Scientist: The target is the alpha subunit of sulfopyruvate decarboxylase from Nitrospirota: MIESDVFVQALENLGVNFFTGVPDSLLGGIIEELLTRKLYTPAVREDEAVAMAAGAYMAGKVSAVLMQNSGLGTALNTLISLNMIYRQPCILLVSWRGFEGKDAPEHLVMGETMPQLLDTMRIPHRTLSEPTMMDDLRWVGQTVMKQRIPVALLIKKGIIKGLHP

The starting minibinder is: MARSKEERKEFLKNGEDNYKKVDSEDANKVIKALKAIDLDGDLEELIVKGLELKKVIEKFLENYPKYLEEVLS

This is the structural model for those sequences.
Amino acid sequence: MIESDVFVQALENLGVNFFTGVPDSLLGGIIEELLTRKLYTPAVREDEAVAMAAGAYMAGKVSAVLMQNSGLGTALNTLISLNMIYRQPCILLVSWRGFEGKDAPEHLVMGETMPQLLDTMRIPHRTLSEPTMMDDLRWVGQTVMKQRIPVALLIKKGIIKGLHP
Amino acid sequence: MARSKEERKEFLKNGEDNYKKVDSEDANKVIKALKAIDLDGDLEELIVKGLELKKVIEKFLENYPKYLEEVLS
């Protein structure tokens, strides 16, 4: 498992300096670390979070937005009509609920279809892996800055240490 | 990794041109919101501008098929 302070520090080292989103339990360790560092600006909804990230980009920030995969559905219209088309980039840190059918019933369909949804939206994405964490983060950072669009890092259960071990 | 102000200004110019093609009140509200963005504003101001831009774009999109029908007829 990746330690949350190591993960957050690596994002800061890449230049990420604005963090927003909607909490999910799989991201709890990351959110607690961001709160400790006084880096987290909470949002009420995922679509508002990506719009806030667009505003932060206008201010010269490099943004990360935290959400569970169902939040992509909530943010879909805003991601396409604002962030993608007008090149307002952000890094989406997306918890993969329902991966391999291993979750509550309400997560199974989005868990199965999330990669196809991102492909349809033309959002580049990579699944975080512990052995390749630094390569995954470097790819995300380079891609978001080069392409100036949303880029997603997908986070499975058990990859990042939670609030309660 | 701060981006140049010129790169950030490009979207404002391109955005305005896109909405000028649709002669509608909702498109004019998007143009007004784009023109109100001051890239020298502070972070809090620009976060609010991002939220405002979302609101006006999405309102325009709700009515877009209606405006397209009016132009094509």

All structures and outcomes here are computed predictions, not laboratory measurements.

What happens with binder mutation Lys54→Asp?

Colleague: Lys54, on helix 3, lies against target Asp47, Glu48, Ala51 and Thr78, forming a salt bridge with Asp47. With aspartate, predicted binding is far weaker. No reliable pose emerges, probably because a negative charge now faces two acidic residues.

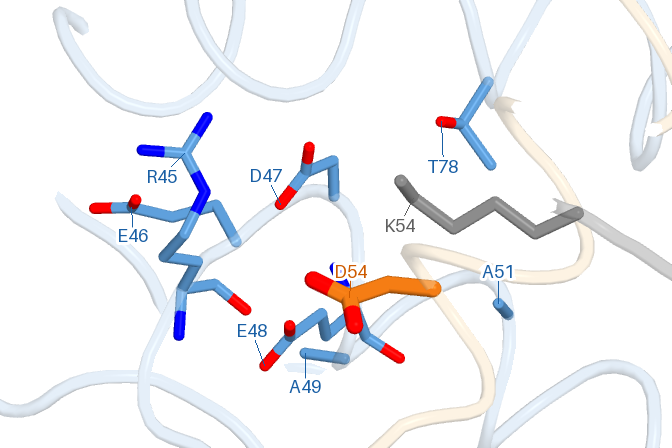
Lys54→Asp is overlaid on the earlier pose, old side chain gray and new orange, with target residues including Asp47 and Glu48 in blue. Here and below, any dashes link polar atoms that lie close in one sampled model; some don't hold up in repeat predictions, and the text doesn't count them.

Scientist: And Leu53→Tyr, next door?

Colleague: Leu53 touches target Leu82. Tyrosine makes predicted binding much weaker and leaves the binder's placement uncertain. Its bulky ring may not fit where leucine does.

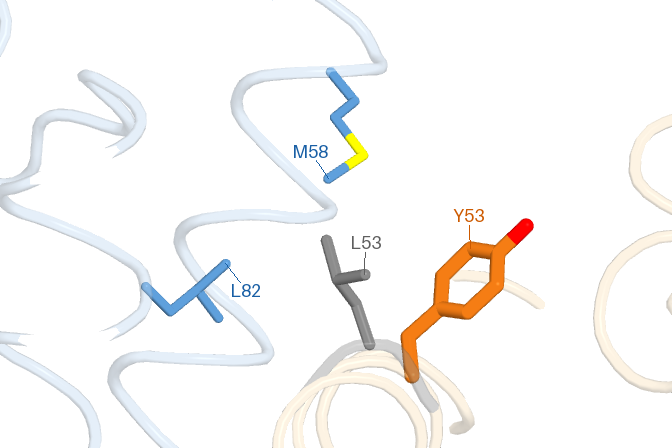
Leu53→Tyr is overlaid on the earlier pose beside target Met58 and Leu82.

Scientist: What does Glu58→Asp do?

Colleague: Glu58, on helix 3, hydrogen-bonds to target Thr78. Predicted binding is stronger, so this variant becomes the current lead. Asp58 bonds to target Asn77 instead, and binder Leu68 reaches target Ser81, although binder Tyr19 and Ile57 lose interactions with target Tyr86. The shorter acid may let the helix settle more favorably.

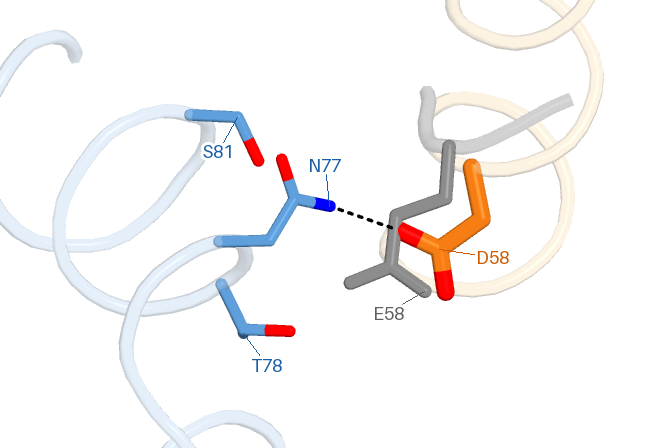
Glu58→Asp appears with target Asn77, Thr78 and Ser81.

Scientist: Carrying Asp58 forward, how about Phe11→Arg?

Colleague: Phe11, on helix 1, nestles against target Met58, Tyr86 and Gln88. The result is far weaker predicted binding. Arginine touches target Arg87 and sits near target Arg148, which loses its salt bridge with binder Glu10. Lost packing and charge repulsion probably both contribute.

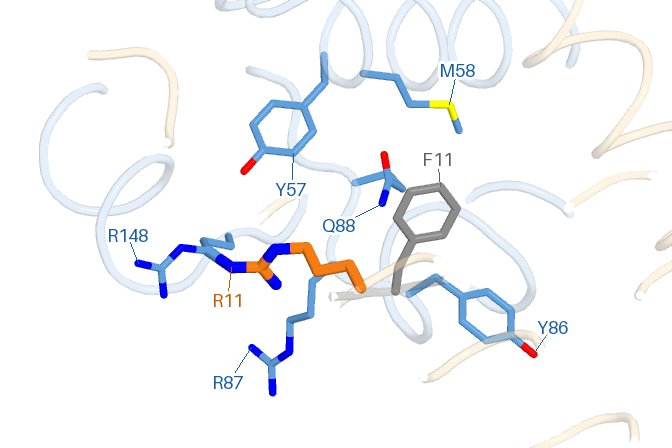
Phe11→Arg is shown among target Met58, Tyr86, Arg87 and Arg148.

Scientist: What about Asn18→Leu?

Colleague: Asn18, also on helix 1, hydrogen-bonds to target Tyr86. Predicted binding comes out weaker. Leucine rests against target Ile85 and Tyr86, but the latter loses its hydrogen bonds to both binder Asn18 and Tyr67. The added packing apparently cannot compensate.

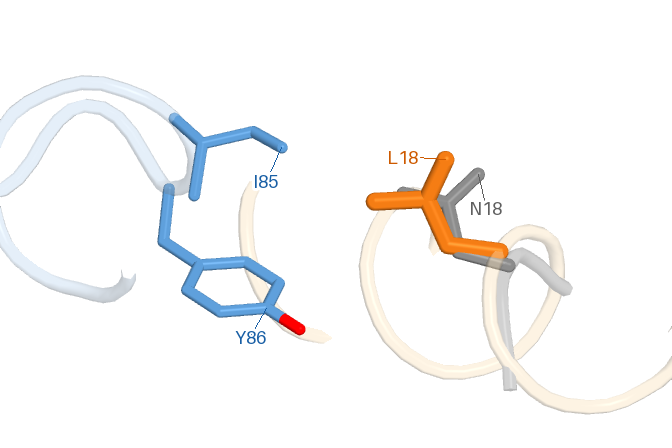
Asn18→Leu appears beside target Ile85 and Tyr86.

Scientist: How does Leu53→Arg fare?

Colleague: Leu53 still contacts target Leu82. Predicted binding is much weaker than for the current lead, with no dependable pose. Burying a charge against a hydrophobic surface is likely costly.

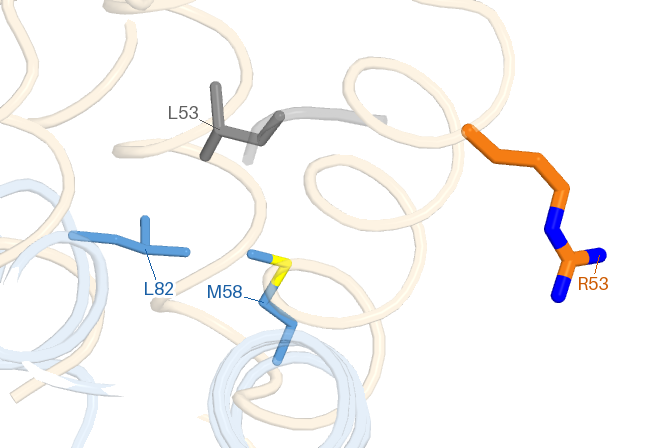
Leu53→Arg is superimposed on the earlier pose near target Met58 and Leu82.

Scientist: And Leu43→Ser?

Colleague: Leu43, on helix 3, leans on target Ala56 and Lys61. Serine gives weaker predicted binding. It only grazes target Ala59 and Lys61, and binder Leu68 loses contact with target Ser81. A small polar group probably covers this patch too poorly.

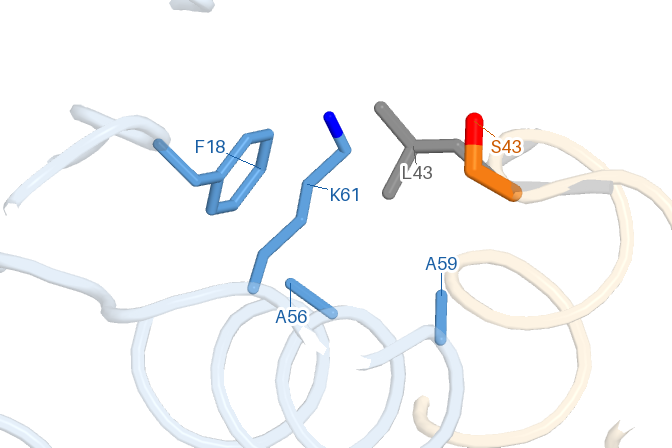
Leu43→Ser is drawn with target Ala56, Ala59 and Lys61.

Scientist: What comes of Ile57→Gly?

Colleague: In the current lead, Ile57 on helix 3 touches target Leu82. Predicted binding becomes stronger, and the mutation is kept. Glycine just brushes target Ser81. Elsewhere, binder Arg3 gains hydrogen bonds to the backbones of target Gly60 and Val144, while binder Asp58 loses its bond to target Asn77. Removing bulk may let the binder reseat, though the local contacts alone don't explain the gain.

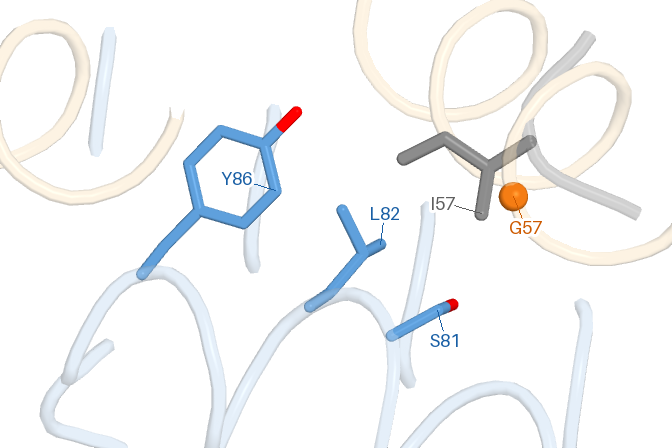
Ile57→Gly appears with target Ser81, Leu82 and Tyr86.

Scientist: With Gly57 and Asp58 in the current lead, what does Phe11→Arg do?

Colleague: Here Phe11 contacts target Tyr57, Met58, Tyr86 and Gln88. Again predicted binding is far weaker, this time without a trustworthy pose. This largely hydrophobic site seems ill suited to arginine in either background.

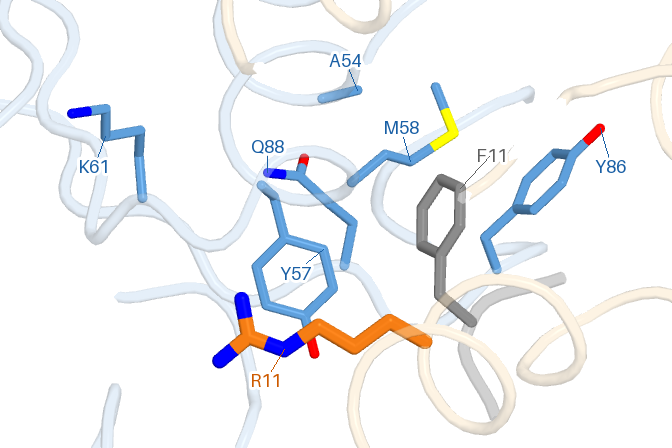
Phe11→Arg is overlaid on the earlier pose among target Tyr57, Met58, Tyr86 and Gln88.

Scientist: How about Asn14→Leu?

Colleague: Asn14, on helix 1, lies against target Tyr86 and hydrogen-bonds to its backbone. Much weaker predicted binding follows. Leucine touches target Tyr86 and Arg87, but its side chain cannot make that bond, and binder Arg3 loses its bonds to target Gly60 and Val144. The amide may help hold the helix in register.

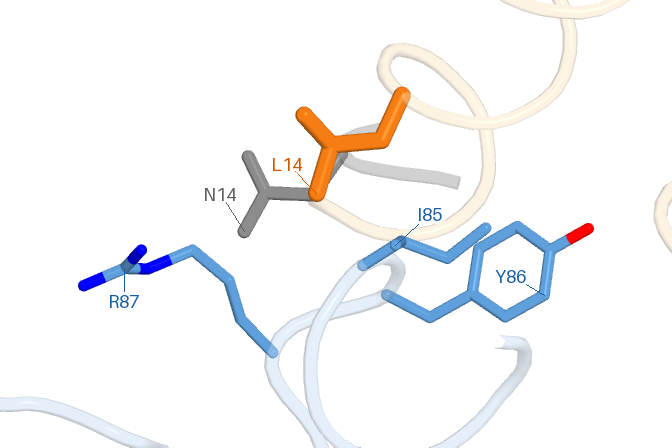
Asn14→Leu is shown beside target Ile85, Tyr86 and Arg87.

Scientist: And Ala2→Gly?

Colleague: Ala2, in the binder's opening loop, skims target Gly60. Predicted binding is essentially unchanged, so the current lead stays. Glycine makes the same glancing contact, suggesting that the methyl group contributes little.

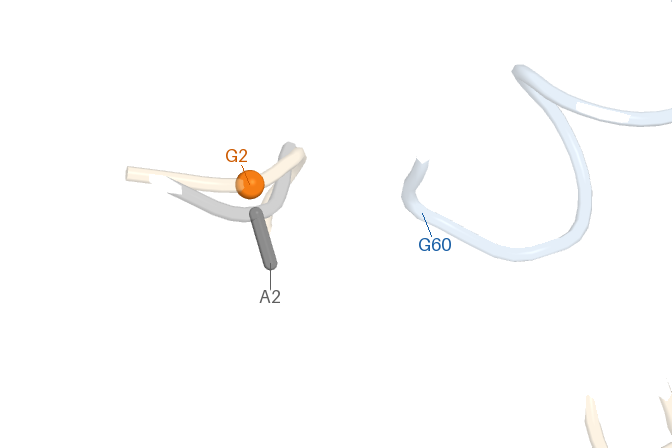
Ala2→Gly appears near target Gly60.

Scientist: What happens with Leu53→Lys?

Colleague: Leu53 now sits among target Met58, Leu82 and Tyr86. Lysine leaves predicted binding far weaker, and no convincing pose is found. Together with the tyrosine and arginine trials, this suggests a site suited to a medium-sized, nonpolar side chain.

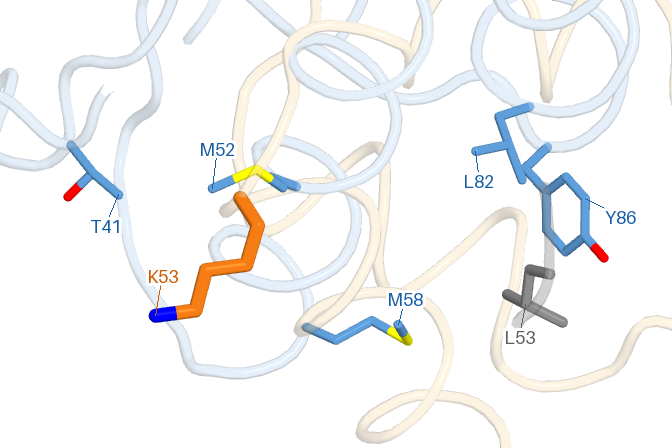
Leu53→Lys is superimposed on the earlier pose with target Met58, Leu82 and Tyr86.

Scientist: What about Leu34→Tyr?

Colleague: Leu34, on helix 2, touches target Tyr86. The variant's predicted binding is weaker. Tyrosine keeps that contact and adds a hydrogen bond to target Gln88, but binder Arg3 trades its bonds with target Gly60 and Val144 for bonds with target Tyr57. The larger ring may nudge the binder out of its preferred seating.

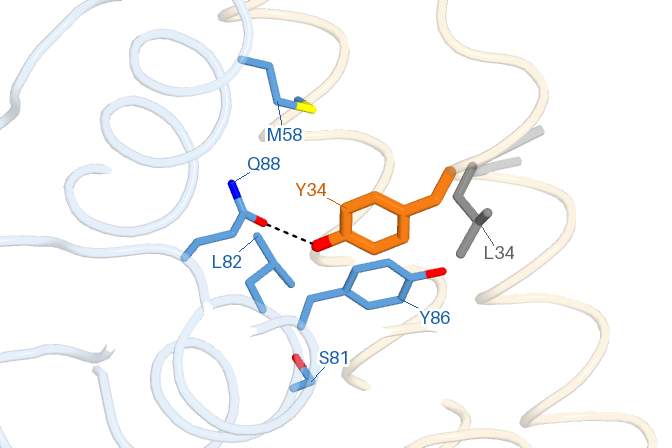
Leu34→Tyr is drawn with target Met58, Tyr86 and Gln88.

Scientist: How does Tyr19→Arg turn out?

Colleague: Tyr19, on helix 1, covers target Ile85 and Tyr86 and hydrogen-bonds to the backbone of target Ser81. Predicted binding is much weaker, and the pose is uncertain. Arginine can donate hydrogen bonds, but probably cannot replace the ring against these hydrophobic neighbors.

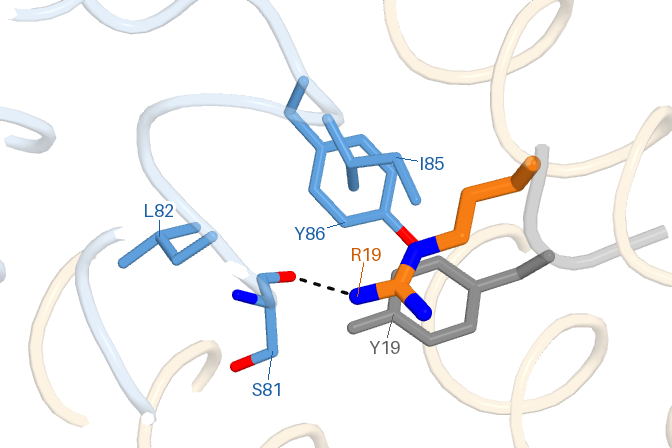
Tyr19→Arg appears with target Ser81, Ile85 and Tyr86.

Scientist: And Phe11→Met?

Colleague: Phe11 rests against target Tyr57, Met58, Tyr86 and Gln88. With methionine, predicted binding is far weaker. The binder shifts, and its Met11 finds no consistent contact. Hydrophobicity alone seems insufficient: the flat, rigid ring, which arginine also lacks, probably matters.

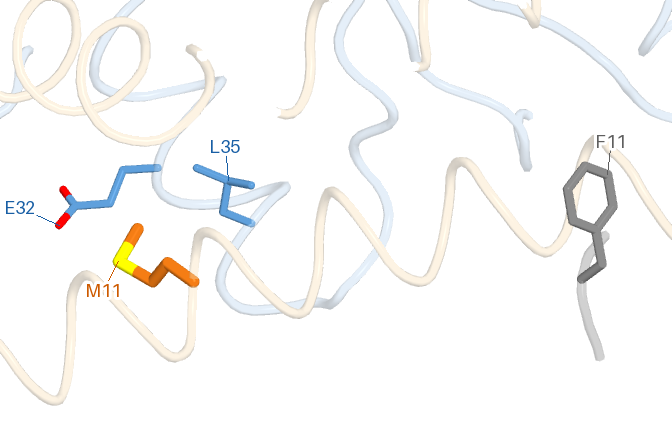
Phe11→Met is shown with target Glu32 and Leu35, the old binder overlaid on the new pose.

Scientist: What does Lys54→Arg do?

Colleague: Lys54 still pairs with target Asp47 and touches target Glu48, Ala51 and Thr78. Arginine yields much weaker predicted binding. It keeps the salt bridge but comes close to target Arg45 and loses the packing with target Glu48, while binder Arg3 and Asn14 each lose a hydrogen bond. Positive charge is apparently not enough, and the broader group may bring repulsion and a poorer fit.

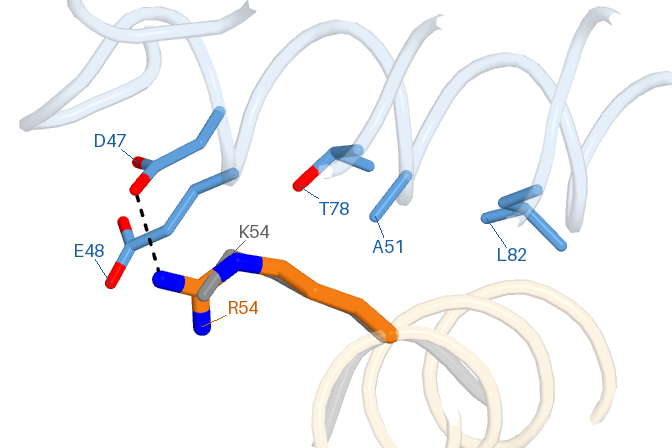
Lys54→Arg appears among target Asp47, Glu48, Ala51 and Thr78.

Scientist: Which design is best overall?

Colleague: The one carrying Ile57→Gly + Glu58→Asp. Its predicted binding is far stronger than the starting design's, and its interface is modelled with confidence: MARSKEERKEFLKNGEDNYKKVDSEDANKVIKALKAIDLDGDLEELIVKGLELKKVGDKFLENYPKYLEEVLS

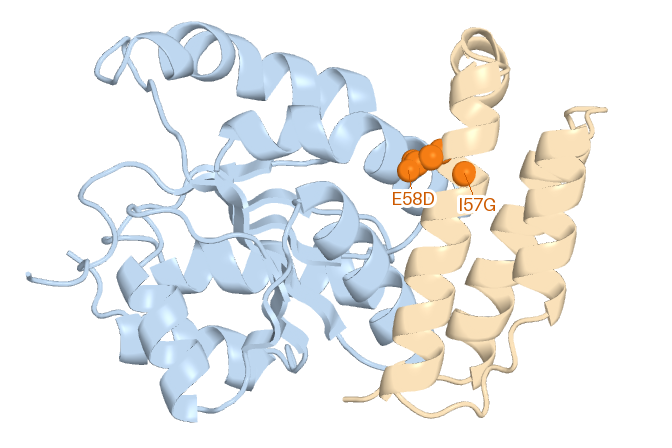
The whole final complex shows the target in pale blue and the binder in pale orange, with orange spheres marking Ile57→Gly + Glu58→Asp.

Scientist: So what does this target want from a binder?

Colleague: The predictions favor well-fitted cover for the hydrophobic surface around target Met58, Leu82, Ile85 and Tyr86. On the binder, that means aromatic rings at Phe11 and Tyr19 and medium-sized aliphatic side chains at Leu34 and Leu53, with Leu43 covering a neighboring patch.

They also favor specific polar groups: binder Asn14 and Asn18, which in the final design hydrogen-bond to the backbones of target Tyr86 and Ile85, and binder Lys54, paired with target Asp47. Smaller residues are preferred at binder positions 57 and 58, possibly because they let the rest of the interface settle.

The predictions argue against putting charges on the hydrophobic surface, swapping those asparagines for leucine, shrinking binder Leu43 to serine, or enlarging binder Leu34 or Leu53 to tyrosine. Even seemingly conservative mutations at binder Phe11 and Lys54 make predicted binding far weaker.